# Shaping a minibinder against a DUF3088 family protein

An arginine in a surface loop is the most distinctive residue of this site on a DUF3088 family protein. Its charged tip can pair with an acid, while its long stem offers a resting place for aromatic rings.

The target sequence: MSDAVRADLFLLKPGFGDPAFPDDVFFDRYSALLEGVLVAFPKLASAIQVHHVDFERPRREVIRLAGENCQTLPRLVLPPGLGSHHATDEFEGRRSVAGATSIVAVLVELYDIPPPHP

The starting design, a 93-residue helical minibinder: QSLLDGLAGYGKYAKEYLKELVKFDPDNPEEILKYAKKKAKSLTMDQADDFLWALRLVYAKLRKKSKDPEQKKLLKDTVYEIIDYFPELEENQ

Co-folded model of the target and the binder:
């Protein structure tokens, strides 16, 4: 039975707009970094579900798992019962970690990928 | 006032920051820059995120109403400069 809860990784969709810059289209370099990590280590796909999220608020899928005050991306929401000192946010029994640097640290610690080169 | 109506889902602190930001003269960006620099020293990451969202709403509204290309550029340049006061949000969009 493959019913293990996967972690949820929320990334910004490339090609998003920002209301402060109505004439411009962007990508988020830190979400892109994590896309590259997923490509480099495809074993992560069995443990991590990836979600591509619009820039606009409210980010309803993120709010549902991480809470209204934790909408910044990239963000990794760990399965219930799993934690790390890098995962300092908690909502409804799940811890989450924000930012590409801290997320990579969690992937090294909990998901057995090599550490980034110094 | 209509900016306040659009705050649902913009985070816990955004309404308070929007109320403060609408008090500033958009033709005098030094006041907003000084305020943002002070905020950068005292806000948590979640508060800073909400602050920047309130700022986005103010400047998007003002840019939409402006017909002067130089004023549009000033508003855009001011937002870029303020974002630089919050470098920790670079990884946290």
């Amino acid at each position: 039975m493959s019913d293990a809860v996967r972690a949820d990784l929320f990334l910004l969709k490339p090609g998003f707009g920002d209301p402060a810059f109505p004439d411009d289209v962007f990508f988020d370099r830190y979400s892109a970094l994590l896309e590259g990590v997923l490509v480099a280590f495809p074993k992560l796909a069995s443990a991590i579900q990836v979600h591509h999220v619009d820039f606009e608020r409210p980010r309803r899928e993120v709010i549902r798992l991480a809470g209204e005050n934790c909408q910044t991306l990239p963000r990794l929401v760990l399965p219930p019962g799993l934690g790390s000192h890098h995962a300092t946010d908690e909502f409804e029994g799940r811890r989450s970690v924000a930012g590409a640097t801290s997320i990579v640290a969690v992937l090294v610690e909990l998901y057995d990928i090599p550490p980034p080169h110094p | 006032q209509s900016l306040l109506d659009g705050l649902a889902g913009y985070g816990k602190y955004a309404k308070e920051y929007l109320k403060e930001l609408v008090k500033f003269d958009p033709d005098n960006p030094e006041e907003i820059l000084k305020y943002a620099k002070k905020k950068a020293k005292s806000l948590t990451m979640d508060q800073a995120d909400d602050f920047l969202w309130a700022l986005r709403l103010v400047y998007a509204k003002l840019r939409k109403k402006s017909k002067d290309p130089e004023q549009k550029k000033l508003l855009k340049d001011t937002v870029y400069e303020i974002i630089d006061y919050f470098p920790e949000l670079e990884e946290n969009q």

Every structure and outcome here was computed, and none has been checked by experiment.

That arginine is the target's R57. At the start, the binder's Y10 and W53 lay against it, and D49 paired with its charge. The binder's third helix continued past target F55 and the loop around target F21, while its fourth helix ran from F21 toward target Y30 and T101. Each step mutated the working design, meaning the best binder up to that point.

## Step 1: R56->A and E91->L

With R56->A and E91->L in place, the target was predicted to be engaged worse than by the working design. R56, in the third helix, had formed a salt bridge with target D18 and rested against A20 and F55. E91, in the fourth, had hydrogen-bonded to the target's A100 and T101. Neither replacement side chain can make such polar contacts, which may be why the variant found no reliable placement.

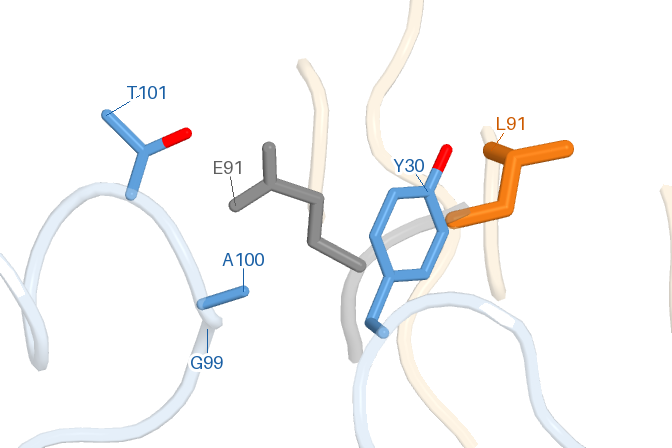
E91->L near target Y30, A100 and T101, with the old side chain gray, the new one orange and target residues blue. These views use one predicted model apiece and draw its polar contacts as dashes; some don't hold up in repeat predictions, and the text doesn't count them.

## Step 2: G9->A, R63->Y and E91->N

G9->A, R63->Y and E91->N were a probable impairment to predicted binding. G9, in a loop, had bonded through its backbone to target Q71, and R63, in the third helix, had paired with target D23. Alanine restricts a backbone, tyrosine lacks the charge, and asparagine is shorter than glutamate. Any of these could have mattered, but the docking was too uncertain to tell.

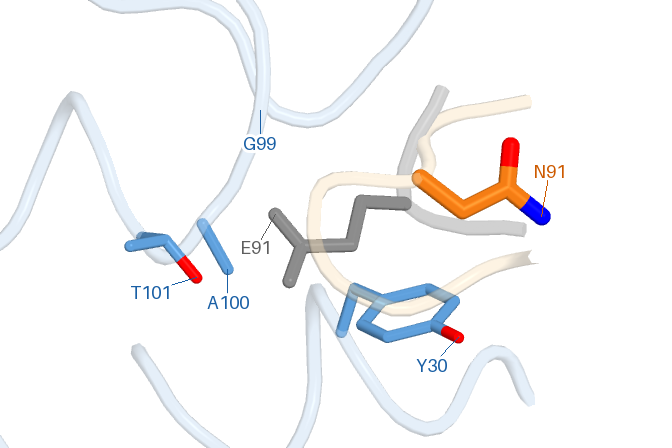
E91->N beside target Y30, A100 and T101.

## Step 3: D46->E, E91->K and Q93->Y

The short version for D46->E, E91->K and Q93->Y: likely worse binding in the prediction. D46, in the third helix, had only grazed target N69, whereas the terminal Q93 had met target L12 and bonded through its backbone to R59 and L73. No dependable pose emerged. Lysine may have suited the target's backbone amides around T101 poorly, since those groups favor hydrogen-bond acceptors.

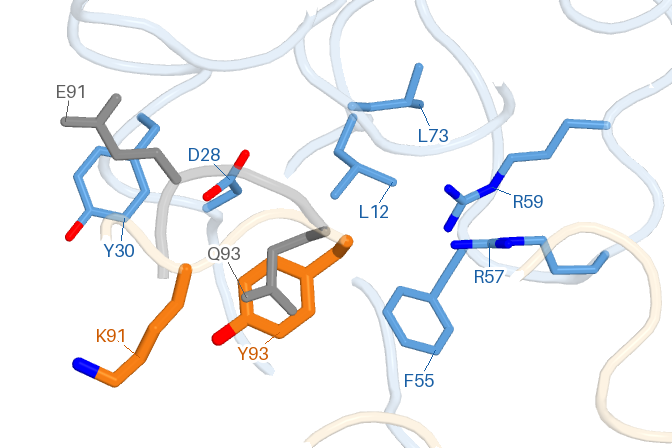
Q93->Y and E91->K among target L12, Y30, R59 and L73.

## Step 4: G9->L, R56->L and Q93->F

Relative to the working design, G9->L, R56->L and Q93->F made the predicted interaction weaker. All three added hydrophobic side chains, and the binder's position became uncertain. Leucine could in principle cover target A20 and F55 as R56 had, but it offers nothing to the charge of target D18.

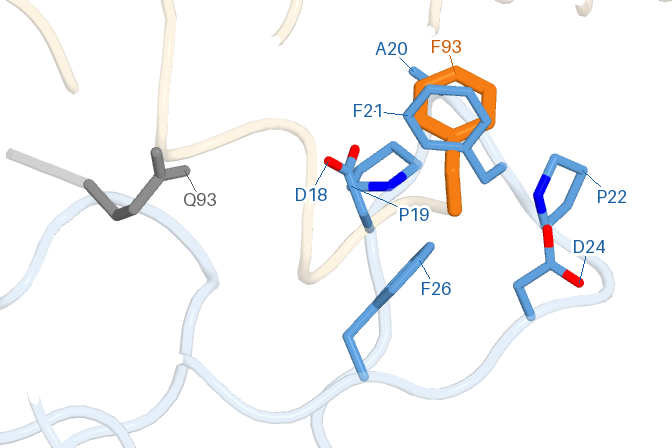
Q93->F, with the variant laid onto the earlier pose, and target residues including D18, F21 and F26.

## Step 5: Y10->W, E91->K and N92->Q

The variant carrying Y10->W, E91->K and N92->Q was predicted to engage the target less well. Loop residue Y10 had leaned on target R57, and N92, ending the fourth helix, on target T72. Both grew larger while position 91 reversed its charge. With no trustworthy complex to inspect, the cause remained open.

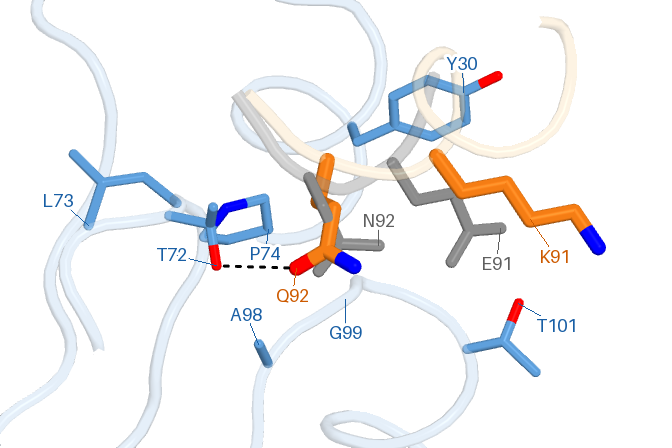
E91->K and N92->Q near target Y30, T72 and T101.

## Step 6: R56->L and A60->V

R56->L and A60->V amounted to a probable setback in modelled binding, and the binder did not settle convincingly. Besides removing the charge that paired with target D18, this pair enlarged A60, which had sat against target P19 one helical turn along. Branched valine may have crowded that spot, though it was never tried alone.

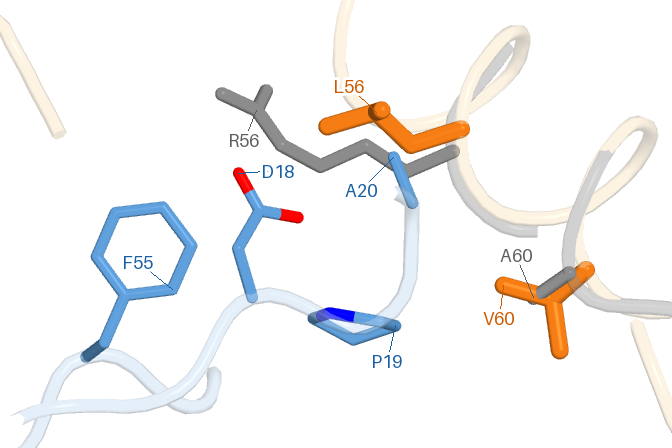
R56->L and A60->V, laid onto the earlier pose, facing target D18, P19, A20 and F55.

## Step 7: E90->Q and E91->T

For E90->Q and E91->T, the prediction was likely no change in binding, although the pose shifted. E90, in the fourth helix, had contacted target R29 and Y30, but Q90 lay against target L12 and F55. T91 merely brushed target D28. Binder D46 gained bonds to target T72 and R75, while W53, R56 and R63 each lost a contact. The gains apparently offset the losses, so E91 was not indispensable. The starting sequence remained the working design.

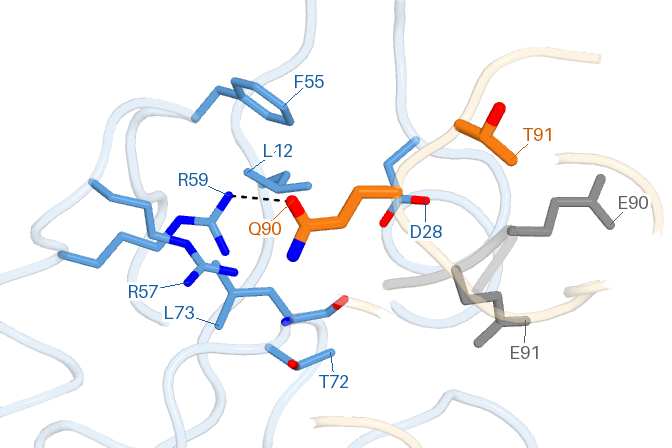
E90->Q and E91->T, with the old binder laid onto the new pose, near target L12, D28 and F55.

## Step 8: K12->P, E90->L and N92->V

Against the working design, K12->P, E90->L and N92->V weakened the computed interaction, leaving no credible pose. K12, in the first helix, had only skimmed target N69, but proline also constrains the backbone and removes its amide hydrogen. Leucine could not keep E90's polar bonds to target R29 and Y30, and valine put a branched hydrocarbon where N92 had met target T72.

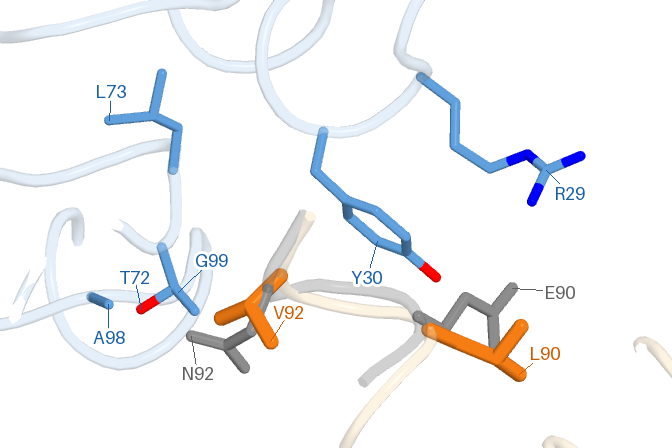
N92->V and E90->L near target R29, Y30 and T72.

## Step 9: Y13->K, V79->I and P87->D

With Y13->K, V79->I and P87->D in place, the target was predicted to be engaged far better. In the fourth helix, V79 had touched target F21, and the larger I79 reached A20 as well. D87 came lightly against target R29, where proline had made no lasting contact. Position 13, in the first helix, stayed clear of the target.

Elsewhere, binder M45 settled against target T72, A98 and G99, while E90 lost its bonds to target R29 and Y30, and E91 left Y30. Removing a helical proline may have let this end of the binder reseat, but no single mutation can take the credit. All three entered the working design.

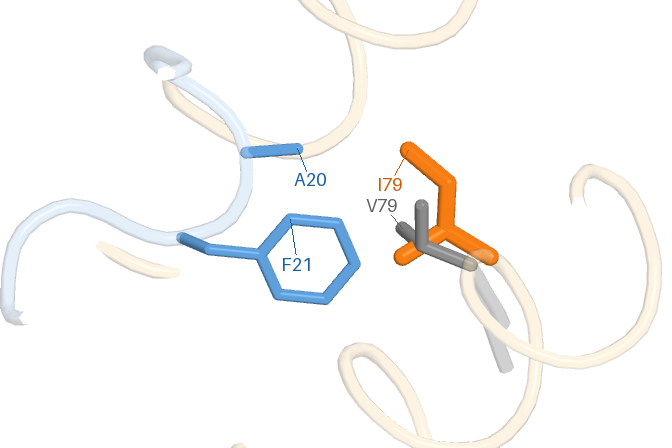
V79->I against target A20 and F21.

## Step 10: W53->Y and Q93->N

W53->Y and Q93->N were a probable improvement in predicted binding, and both were kept. W53, in the third helix, had by now spread across target P19, F55, E56 and R57. Tyrosine retained F55 and R57 and added a hydrogen bond to the R57 backbone, which plausibly outweighed its smaller footprint. Position 93 had no consistent contact before or after.

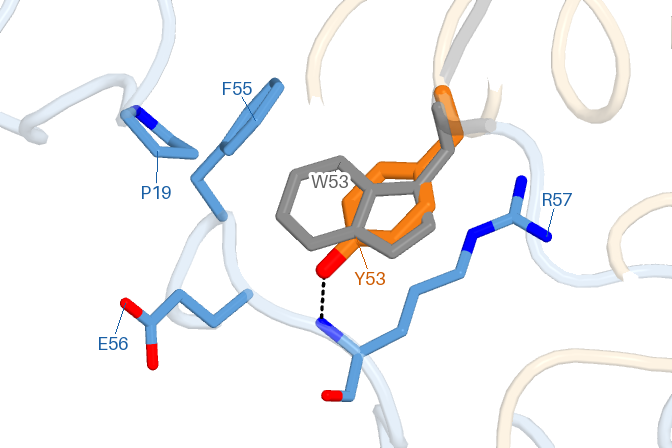
W53->Y beside target P19, F55, E56 and R57.

## Step 11: K15->R, F51->L and F86->L

In short, K15->R, F51->L and F86->L likely bound better, according to the prediction. K15, in the first helix, had held no steady partner, but R15 formed a salt bridge with target E68, perhaps helped by arginine's longer reach. Positions 51 and 86 stayed off the interface, so any effect from them was presumably indirect. Binder D49 and D87 also gained hydrogen bonds to target T72 and Y30, respectively. This variant became the working design.

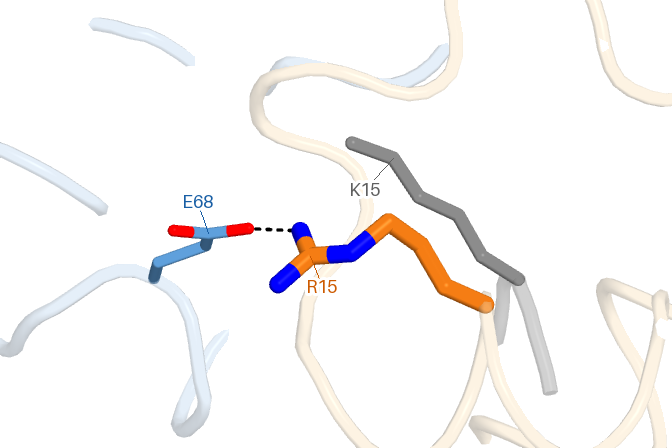
K15->R next to target E68.

## Step 12: L3->F, P69->E and E90->H

Relative to the working design, L3->F, P69->E and E90->H made the predicted interaction weaker. Binder positions 3 and 69 lay away from the target throughout. E90, however, had come to nestle against target Y30, G99 and A100, hydrogen-bonding to the A100 and T101 backbone and to T101's side chain. Histidine kept only the Y30 contact, making that lost network the likeliest explanation.

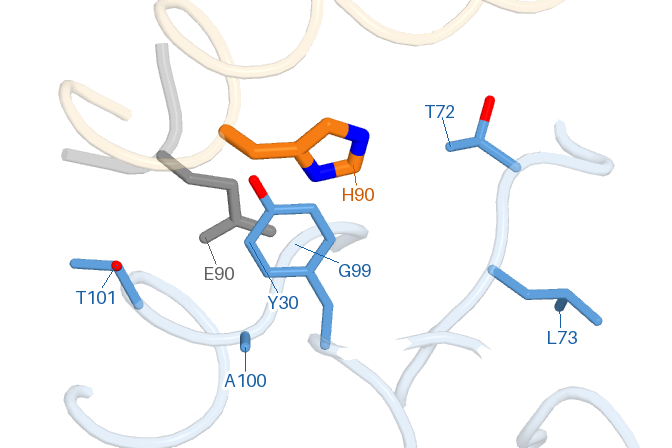
E90->H near target Y30, G99, A100 and T101.

## Step 13: Y10->N and M45->F

With Y10->N and M45->F, the modelled binder engaged the target worse. In the third helix, F45 covered the same target residues as methionine: T72, A98 and G99. The clearer change was in the loop, where Y10 had lain against target R57 and P58 and bonded through its backbone to R57. Asparagine made only glancing contacts, and binder G11 lost its bond to target E68, suggesting that the ring had steadied the loop.

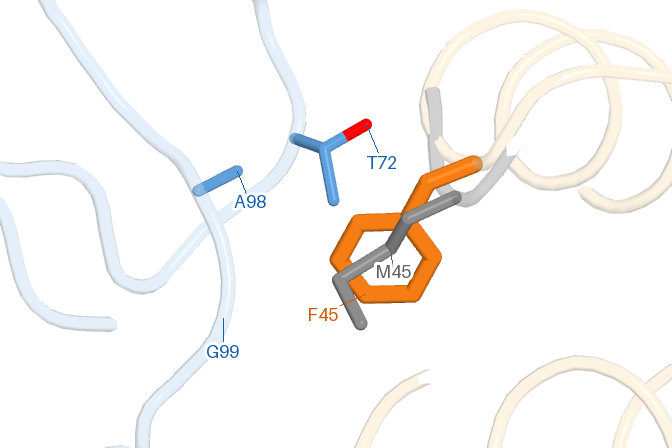
M45->F against target T72, A98 and G99.

## Step 14: D49->L, R56->Y and Y59->W

D49->L, R56->Y and Y59->W were a probable large impairment to computed binding, with no reliable pose. All three sit in the third helix. D49 had bonded to target R57 and T72, R56 had paired with target D18, and Y59 had rested on target A20. Trading salt-bridging residues for bulky neutral ones probably undermined the center of the interface.

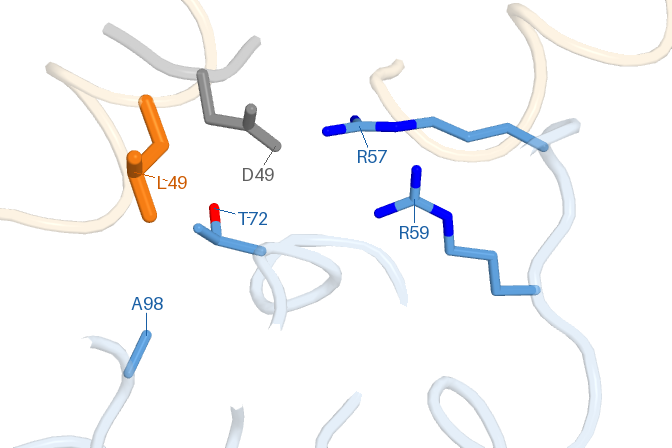
D49->L, laid onto the earlier pose, near target R57, R59, T72 and A98.

## Step 15: R63->T, D87->L and N93->E

The prediction for R63->T, D87->L and N93->E was likely worse binding. D87 had made a salt bridge with target R29 and a hydrogen bond to Y30, both of which leucine only brushed. T63 lost R63's contact with target P22, and E93 sat more loosely against target T101 than N93 had. Binder E90 also lost bonds to T101, so the cost may have been shared.

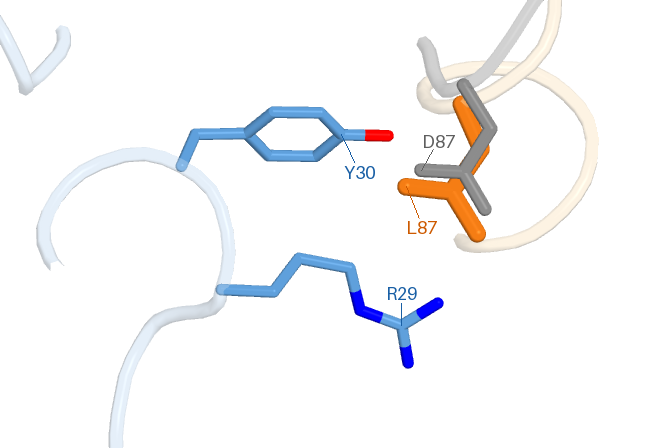
D87->L beside target R29 and Y30.

## Step 16: R15->E, Y35->K and E90->Q

Compared with the working design, R15->E, Y35->K and E90->Q weakened the predicted interaction. Reversing the charge at position 15 removed the bridge to target E68, and binder Y10, G11 and K12 lost backbone bonds nearby. Q90 kept only part of glutamate's network with target A100 and T101. Position 35, in the second helix, stayed out of contact. Glutamine at 90 had been tolerated in step 7, but with a different pose and accompanying mutation.

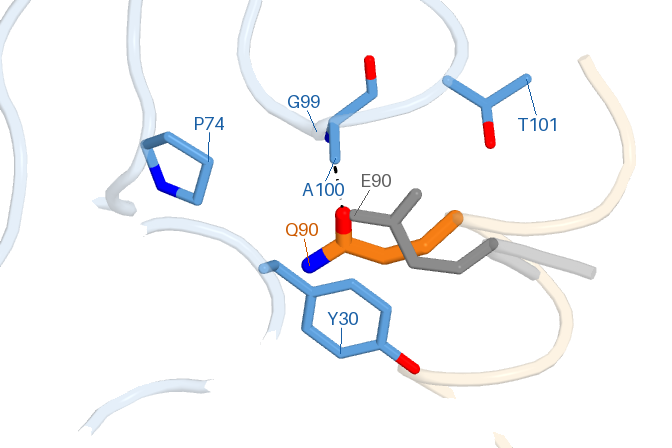
E90->Q near target Y30, G99, A100 and T101.

## Step 17: G9->S, G11->R and R56->I

With G9->S, G11->R and R56->I in place, the target was predicted to be engaged far worse, and the binder's placement became uncertain. The loop glycines had bonded through their backbones to target Q71 and E68, in a shape that side chains may have disturbed. Isoleucine also removed the charge opposite target D18.

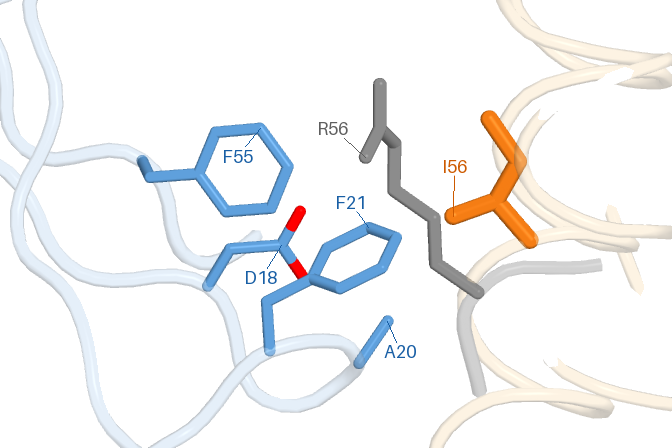
R56->I, laid onto the earlier pose, facing target D18, A20, F21 and F55.

## What this target wants

The best design overall came from step 11 and carried the mutations of steps 9, 10 and 11. It had a confidently modelled interface and was predicted to bind far better than the start.

Its sequence: QSLLDGLAGYGKKAREYLKELVKFDPDNPEEILKYAKKKAKSLTMDQADDLLYALRLVYAKLRKKSKDPEQKKLLKDTIYEIIDYLDELEENN

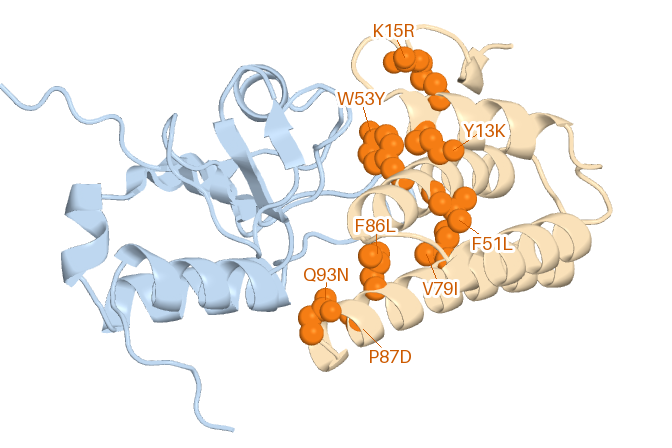
The final complex, with the target pale blue, the binder pale orange and side chains that differ from the start as orange spheres.

The predictions favor surrounding target R57 with acids at binder positions 49 and 50 and tyrosines at 10 and 53. Along the same helix, they favor M45 against target A98 and G99, D46 paired with target R75, a small A60 beside target P19, and R56 opposite target D18. Every variant replacing R56 fared worse, though always alongside other mutations.

At the edges, the favored binder offers R15 to target E68, D87 to target R29 and Y30, and E90 to the target's A100 and T101. It keeps glycines at 9 and 11, in a loop that binds through its backbone. Since mutations always came in groups, each preference is an inference. The predictions argue most consistently against replacing charged contacts with hydrophobic side chains, and also against reversing the charge facing target E68 or crowding the binder's glycine loop.